Q: The target is a bacterial acetyltransferase, with this sequence: MFGIMNGEELITYAGVCVQTNLYHKRHLYVFDLVSDEKYRSMGYGKMMLEYLDDYAKMCMCKNIVLSSNVEREKAHEFYENHGFERKSFIFLKPVS

The starting minibinder is: SEFRAALAFLLMVFGKLIREHGASPEQIKIYREMKRRFDKAVKDGKIREFAKTAFKKLNDAIAKLAKAKGLPSIYIFMNVNQ

Computed backbone of the complex, before any changes:
């Protein structure tokens, strides 16, 4: 888990893990990326992605992979502006 | 191996902060000692044992230096007890 801090105040949080699968090969999966609204549009999201890019390289990952809910259009623009591509859909099936 | 990469990353960040913004002699000493212990742990294959204390020590040192310079800091939390 990565955090960008201002003193004791958490600005941005990223939950990550290294995974390997047939489609994405060795990759850094980002399962959470959350910023405090107080600090939005101050470049901290970009700062976190730059840290994660460096970390993925040090882990010998080929890709960074995340998912974002389909309605989060501003988040999609942010990711696309920072080198991400739209690749696939996530399908959910409840388990009873 | 993931502990090794995460610790190497924190050492790189710490070293970069020292180089770009300066640091006290005490902070430089902490960096040098942690780098030495990391290199030894890599050589000896004891990264997991080193990691049990190293994440906290590096995170705290980076945060202290960053705060002194009015900079945000990066922090890594990893579960070293599993």
């Amino acid at each position: 888990m990565f955090g960008i801090m201002n003193g004791e105040e958490l600005i941005t949080y990223a939950g990550v893990c290294v995974q390997t699968n047939l489609y994405h090969k060795r990759h850094l999966y980002v399962f959470d990326l959350v910023s405090d609204e107080k600090y939005r549009s101050m470049g901290y999201g970009k700062m976190m992605l730059e840290y994660l890019d460096d970390y993925a390289k040090m882990c010998m990952c080929k890709n960074i992979v995340l998912s974002s809910n389909v309605e989060r259009e501003k988040a999609h623009e942010f990711y696309e502006n920072h080198g991400f591509e739209r690749k696939s859909f996530i399908f959910l099936k409840p388990v009873s | 191996s993931e502990f090794r990469a995460a610790l190497a990353f924190l050492l790189m960040v710490f070293g970069k902060l020292i180089r770009e913004h300066g640091a006290s002699p005490e902070q430089i000493k902490i960096y040098r000692e942690m780098k030495r212990r990391f290199d030894k742990a890599v050589k000896d294959g004891k990264i997991r044992e080193f990691a049990k204390t190293a994440f906290k020590k590096l995170n705290d040192a980076i945060a202290k230096l960053a705060k002194a310079k009015g900079l945000p800091s990066i922090y890594i939390f990893m579960n070293v007890n599993q």

A: All structures and binding effects discussed here are computed predictions, not measurements.

Q: What is the expected effect of the binder substitution I76N?

A: It is expected to have essentially no effect on binding. Ile76, on the binder's strand, rests against target Phe2. Asn76 keeps that contact and adds a hydrogen bond to the backbone of target Met1, but neither this nor new packing elsewhere brings a net benefit. The starting design remains the baseline.

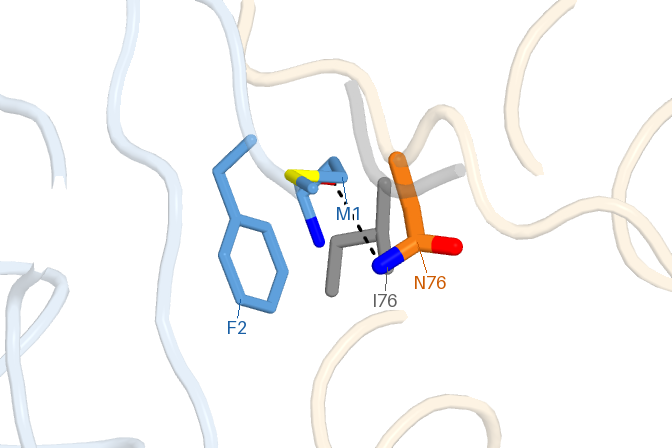
I76N beside target Met1 and Phe2, with the old side chain gray, the new one orange and target residues blue. Dashes in these pictures mark polar contacts in a single prediction; the discussion ignores those that don't recur across predictions.

Q: Does Y75F raise, lower or preserve binding?

A: It raises predicted binding and becomes the baseline. Both residues pair with target Gly3 through the strand backbone and touch target Met5, but Phe75 also packs against target Met1, Gly3 and Leu10. Dropping the hydroxyl may suit this largely nonpolar patch.

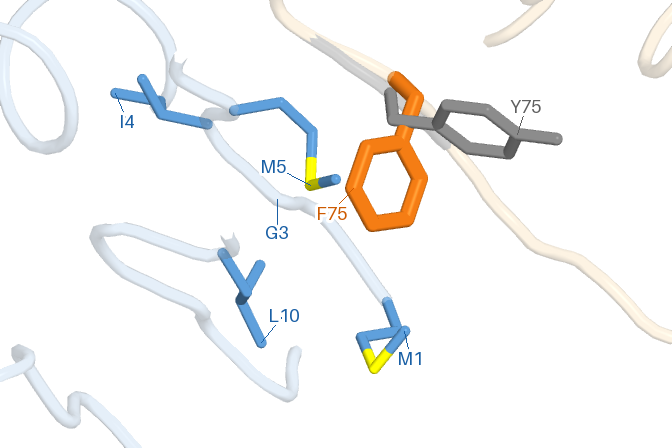
Y75F with target Met1, Gly3, Met5 and Leu10.

Q: Does the A23G mutant lose or gain affinity relative to the baseline?

A: Neither, according to the prediction. This binder loop position makes no lasting target contact as alanine or glycine. Binder Phe9 loses touch with target Asp54 at no evident cost, and Ala23 stays.

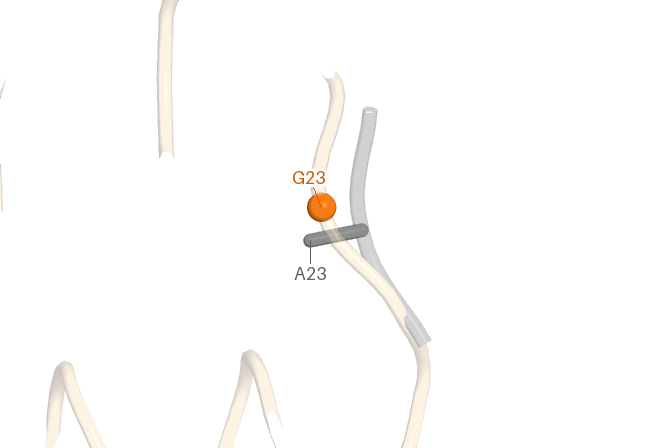
A23G, with no target residue near enough to show.

Q: Will the target be bound less tightly after I74L and F77N together?

A: No, far more tightly in the prediction, and both join the baseline. On the binder's strand, Leu74 meets target Phe2 and Tyr51 just as isoleucine does, while Asn77 retains the backbone hydrogen bond to target Met1. These unchanged contacts explain neither the gain nor which substitution supplies it.

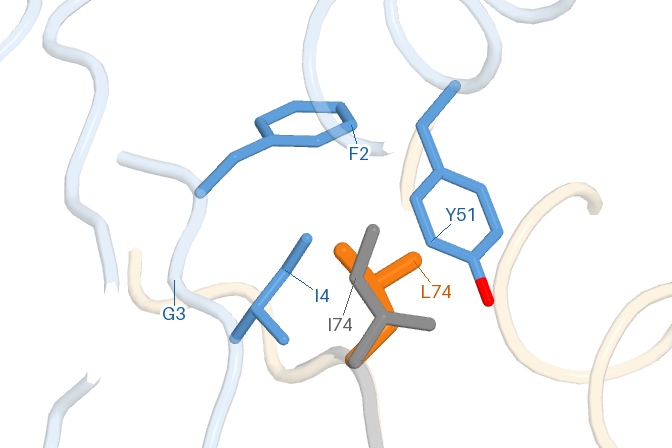
I74L with target Phe2, Gly3, Ile4 and Tyr51.

Q: What should P72I with N77L do to binding?

A: They are expected to diminish it greatly, so neither is kept. Binder Pro72, in the loop before the strand, lies against target Tyr44 and Met47. Isoleucine adds target Ile4, Asn6 and Ile11, and binder Leu77 adds packing against target Met1. Proline's rigidity may matter more than extra contact, though the two effects are not separated.

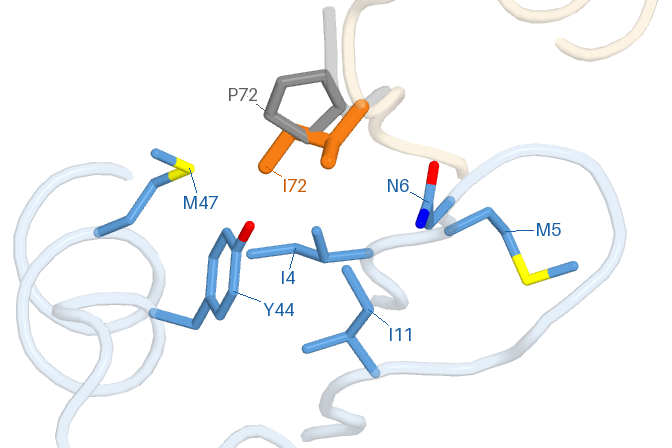
P72I with target Ile4, Asn6, Ile11, Tyr44 and Met47.

Q: Is binding raised, lowered or preserved by I76W?

A: Predicted binding is lowered, and Ile76 stays. Tryptophan reaches beyond target Phe2 to Met1 and Tyr55. Meanwhile binder Met12 gains target Asp54, but binder Phe9 loses target Phe2, suggesting that the bulky ring disturbs neighboring packing.

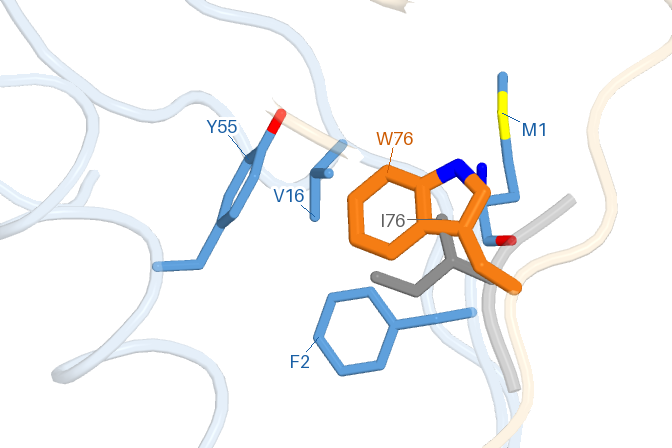
I76W with target Met1, Phe2, Val16 and Tyr55.

Q: Does the F9H mutant gain or lose affinity?

A: It loses a great deal of predicted affinity and is set aside. Phe9, on the binder's first helix, contacts target Phe2, Tyr51, Asp54, Tyr55 and Met58. Histidine keeps all but Phe2, yet its polar ring is probably costly to bury among mostly hydrophobic neighbors.

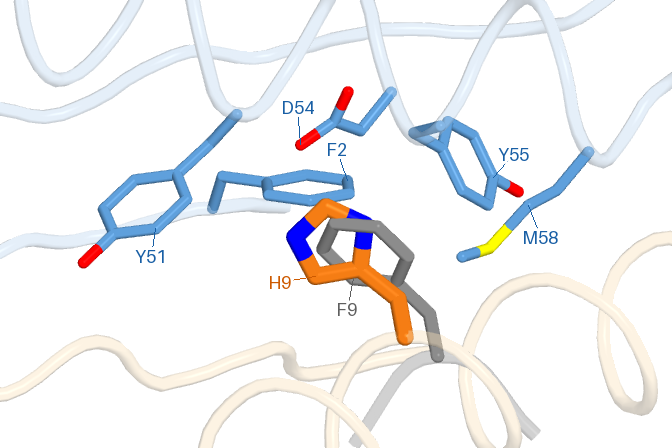
F9H with target Phe2, Tyr51, Asp54, Tyr55 and Met58.

Q: Will S73Y plus F75V leave the target less tightly bound?

A: No, tighter binding is predicted, and this mutant becomes the baseline. Binder Tyr73 keeps serine's backbone pairing with target Met5, adds packing against target Met5 and Gly7, and hydrogen bonds to the Gly7 backbone. Binder Lys67 now touches that glycine too and forms a salt bridge with target Glu8. Binder Val75 holds target Gly3 and Met5 but gives up Leu10. The added grip on the target's loop is a plausible cause, though neither substitution is isolated.

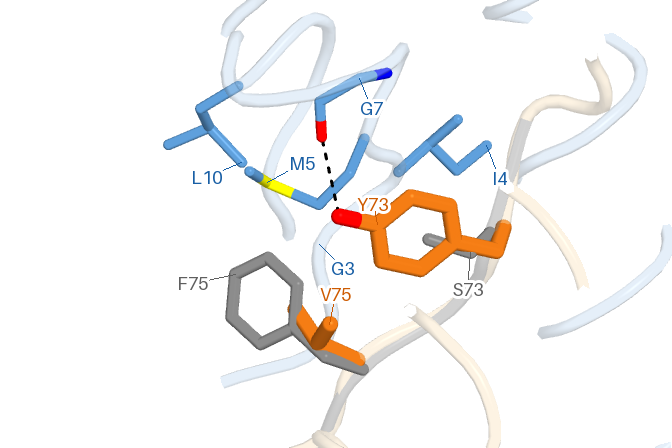
S73Y and F75V with target Gly3, Met5, Gly7 and Leu10.

Q: What effect is expected from L74A?

A: It is expected to diminish binding sharply, so Leu74 stays. Leucine spans target Phe2 on a strand and Tyr51 on a helix, whereas alanine reaches only Tyr51, probably leaving a hydrophobic gap. A new contact between binder Ala5 and target Cys59 does not compensate.

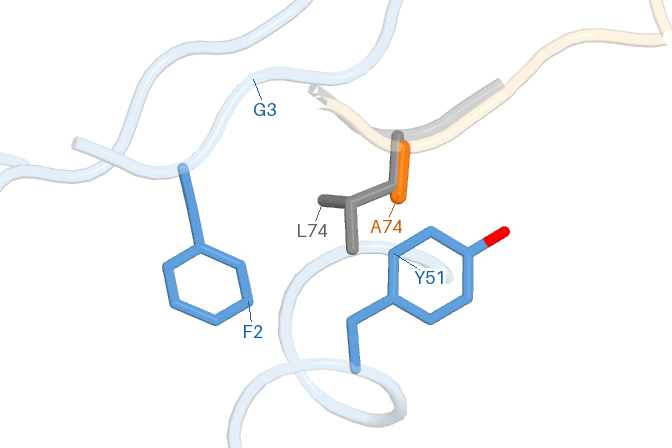
L74A with target Phe2, Gly3 and Tyr51.

Q: Does combining F9H with L74I raise, lower or preserve binding?

A: It lowers modelled binding greatly, and both are dropped. Binder His9 retains only target Tyr51 and Met58, while Ile74 keeps leucine's partners, target Phe2 and Tyr51. Given its effect alone, F9H could account for the loss, leaving the role of L74I unclear.

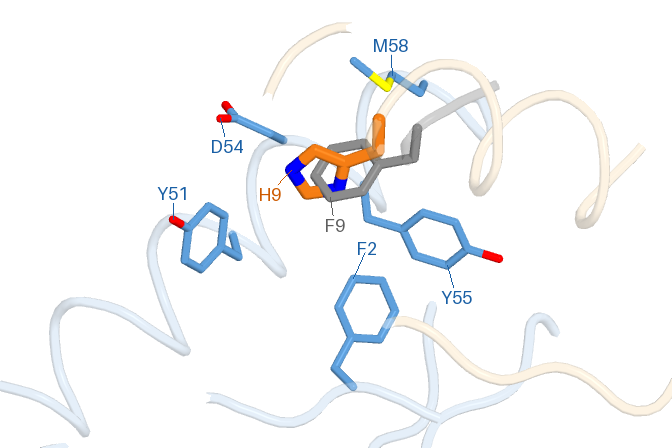
F9H with target Phe2, Tyr51, Asp54, Tyr55 and Met58.

Q: Does the mutant carrying P72F and Y73Q lose or gain affinity?

A: It suffers a large predicted loss, leaving the baseline unchanged. Binder Phe72 keeps target Tyr44 and trades Met47 for Ile4, Asn6 and Ile11. Binder Gln73 preserves tyrosine's hydrogen bonds but not its packing against target Gly7, and binder Lys67 loses target Gly7 and Glu8. Either the missing proline or the reduced contact with this loop could be responsible.

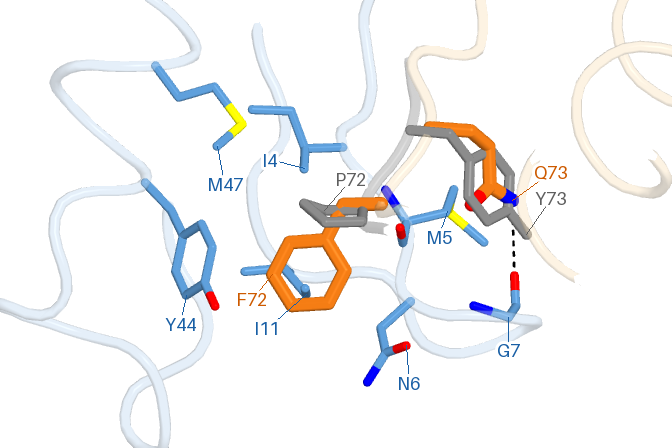
P72F and Y73Q with target Ile4, Met5, Gly7, Tyr44 and Met47.

Q: Will the target be held less tightly after N77Y?

A: No, about equally tightly in the prediction, so Asn77 stays. Tyrosine keeps the backbone hydrogen bond to target Met1 and also leans on that residue. The backbone seems to matter more here than the side chain.

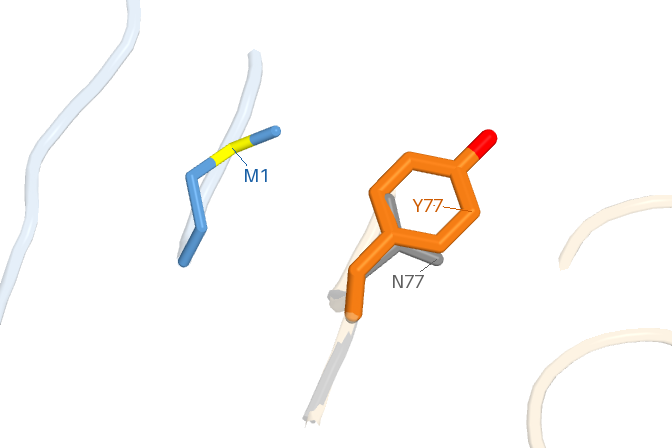
N77Y beside target Met1.

Q: How is F9L expected to affect binding?

A: It is expected to enhance binding, and it enters the baseline. Of phenylalanine's target partners, leucine keeps only Met58. Along the same binder helix, Glu2, Ala5 and Met12 gain target Val18, Met58 and Asp54, respectively, while binder Pro72 loses target Met47 and binder Leu74 loses target Phe2. A smaller side chain that, unlike histidine, stays nonpolar may let the helix settle better.

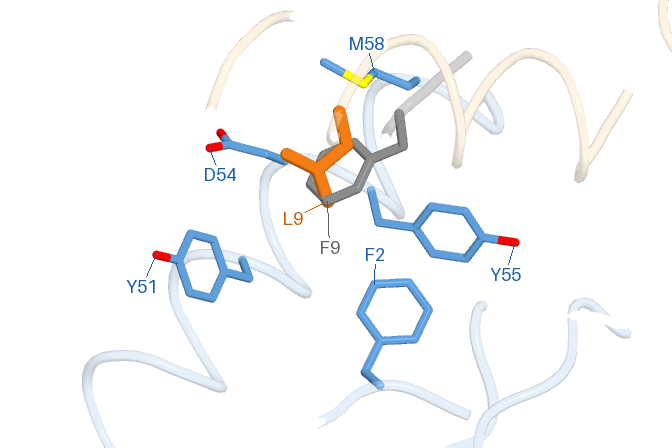
F9L with target Phe2, Tyr51, Asp54, Tyr55 and Met58.

Q: Does A8L raise, lower or preserve binding?

A: It preserves predicted binding and is not adopted. Ala8, on the binder's first helix, only grazes target Met58. Leucine makes fuller contact, but binder Met12 loses target Asp54, perhaps offsetting any benefit.

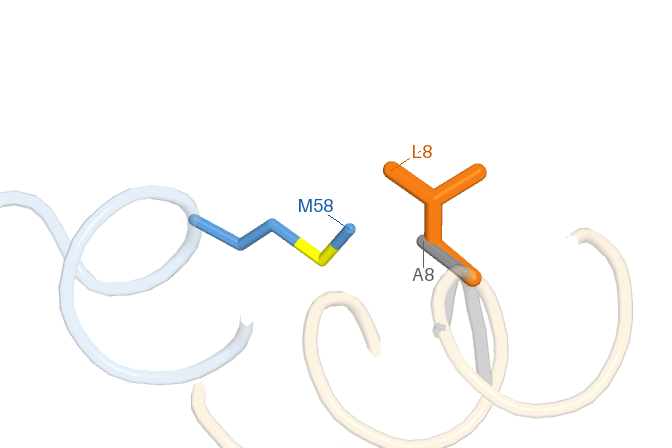
A8L beside target Met58.

Q: Is affinity lost or gained with K67R?

A: Neither gain nor loss is predicted, so Lys67 stays. From the binder's third helix, both residues touch target Gly7 and form a salt bridge with target Glu8. Arginine adds packing against Glu8, but either positive side chain appears to serve.

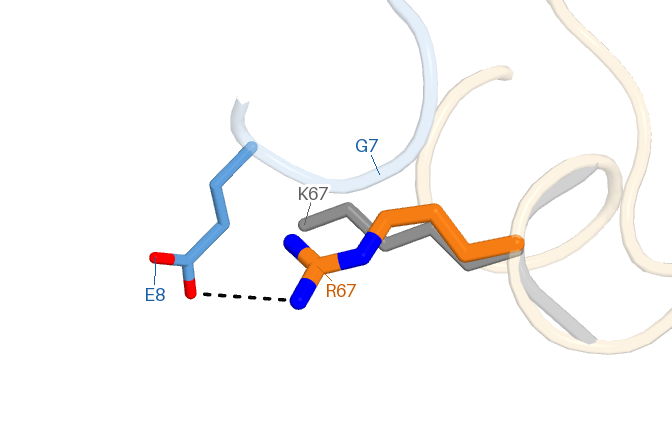
K67R with target Gly7 and Glu8.

Q: Will the target be bound less tightly after I76M?

A: Yes, less tightly by the prediction, and Ile76 is retained. Methionine keeps target Phe2 and adds Tyr55, while binder Leu9 and Leu74 both pick up target Phe2. These gains do not explain the loss. Since asparagine is tolerated and tryptophan is not, the site may prefer short side chains.

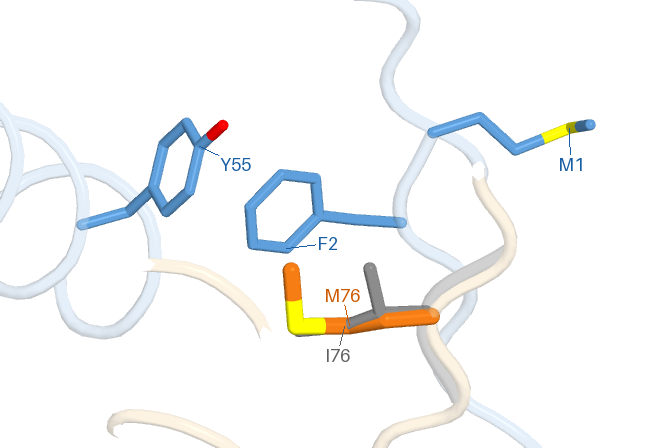
I76M with target Met1, Phe2 and Tyr55.

Q: What is the expected effect of M12F together with Y73S?

A: They are expected to diminish binding, so neither carries forward. On the binder's first helix, Met12 lies against target Asp54 and Met58, whereas phenylalanine finds no stable partner. Binder Ser73 keeps only its backbone pairing with target Met5, and binder Lys67 again loses target Gly7 and Glu8. Either substitution could be costly, even though binder Pro72 regains target Met47.

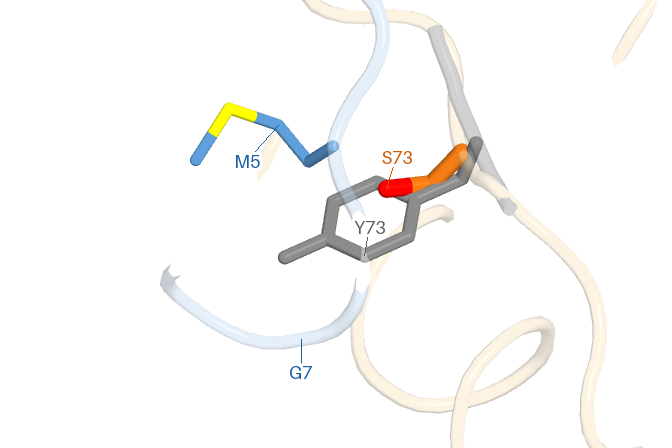
Y73S with target Met5 and Gly7.

Q: Do A5F and I76Y together raise, lower or preserve binding?

A: They lower computed binding, and the baseline stands. Binder Phe5 meets the same target residues as alanine: Tyr55, Met58 and Cys59. Binder Tyr76 keeps target Phe2 and adds Met1. Excess bulk at position 76 would fit the other mutants there, but A5F may also contribute.

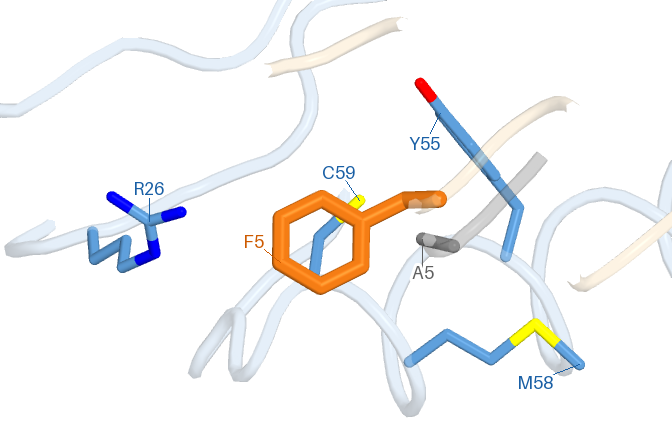
A5F with target Arg26, Tyr55, Met58 and Cys59.

Q: Does the mutant with E2N and M12L lose or gain affinity?

A: Neither is predicted, and it is not adopted. Binder Asn2 exchanges glutamate's contact with target Val18 for a hydrogen bond to target Arg26 and packing against Cys59. Binder Leu12 only brushes methionine's partners, target Asp54 and Met58. The effects may cancel, or both may be small.

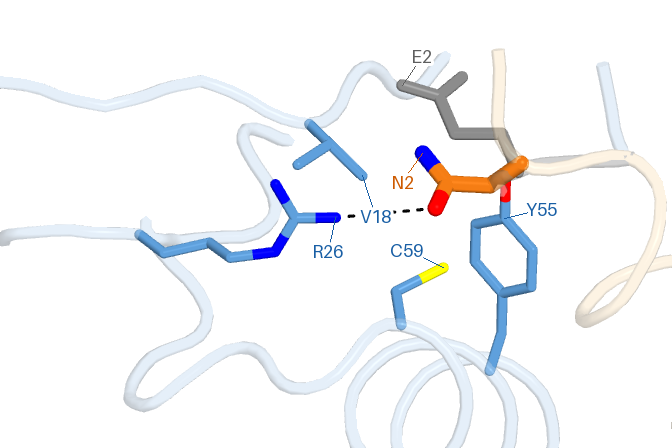
E2N with target Val18, Arg26, Tyr55 and Cys59.

Q: Which design is best overall?

A: The one carrying F9L, S73Y, I74L, Y75V and F77N. It is predicted to bind far better than the start, and its interface is modelled with confidence. Its sequence is: SEFRAALALLLMVFGKLIREHGASPEQIKIYREMKRRFDKAVKDGKIREFAKTAFKKLNDAIAKLAKAKGLPYLVINMNVNQ

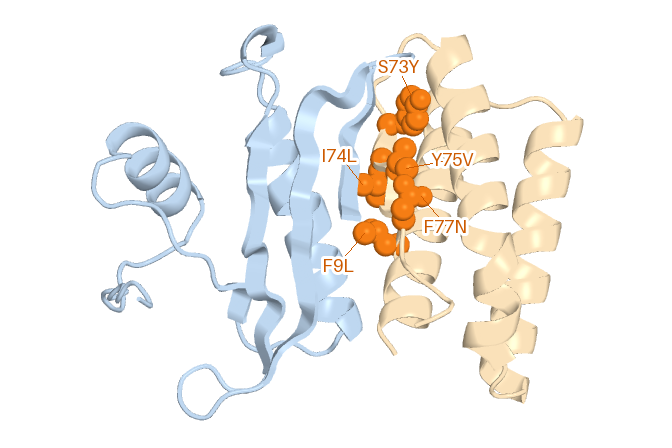
The final complex, with the target pale blue, the binder pale orange and side chains that differ from the start as orange spheres.

Q: What does this target want from a binder?

A: The predictions favor a binder strand whose backbone at positions 73, 75 and 77 pairs with target Met5, Gly3 and Met1. On that strand, they favor tyrosine at 73 against target Gly7, a substantial hydrophobic residue such as leucine at 74 against target Tyr51, a nonpolar residue at 75 and a compact one at 76 against target Phe2. Position 77 accepts asparagine or tyrosine.

Around the strand, they favor keeping binder Pro72 against target Tyr44, and lysine or arginine at binder position 67 near target Glu8. The binder's first helix covers the target helix around Met58 using Ala5, Leu9 and Met12, with leucine preferred to phenylalanine at 9.

They argue against histidine at binder position 9, alanine at 74 and long or bulky residues at 76. Replacing Pro72 or Tyr73 also looks unfavorable, though that evidence comes only from paired substitutions. Extra contacts alone are a poor guide, since several mutants touch more of the target yet are predicted to bind less well.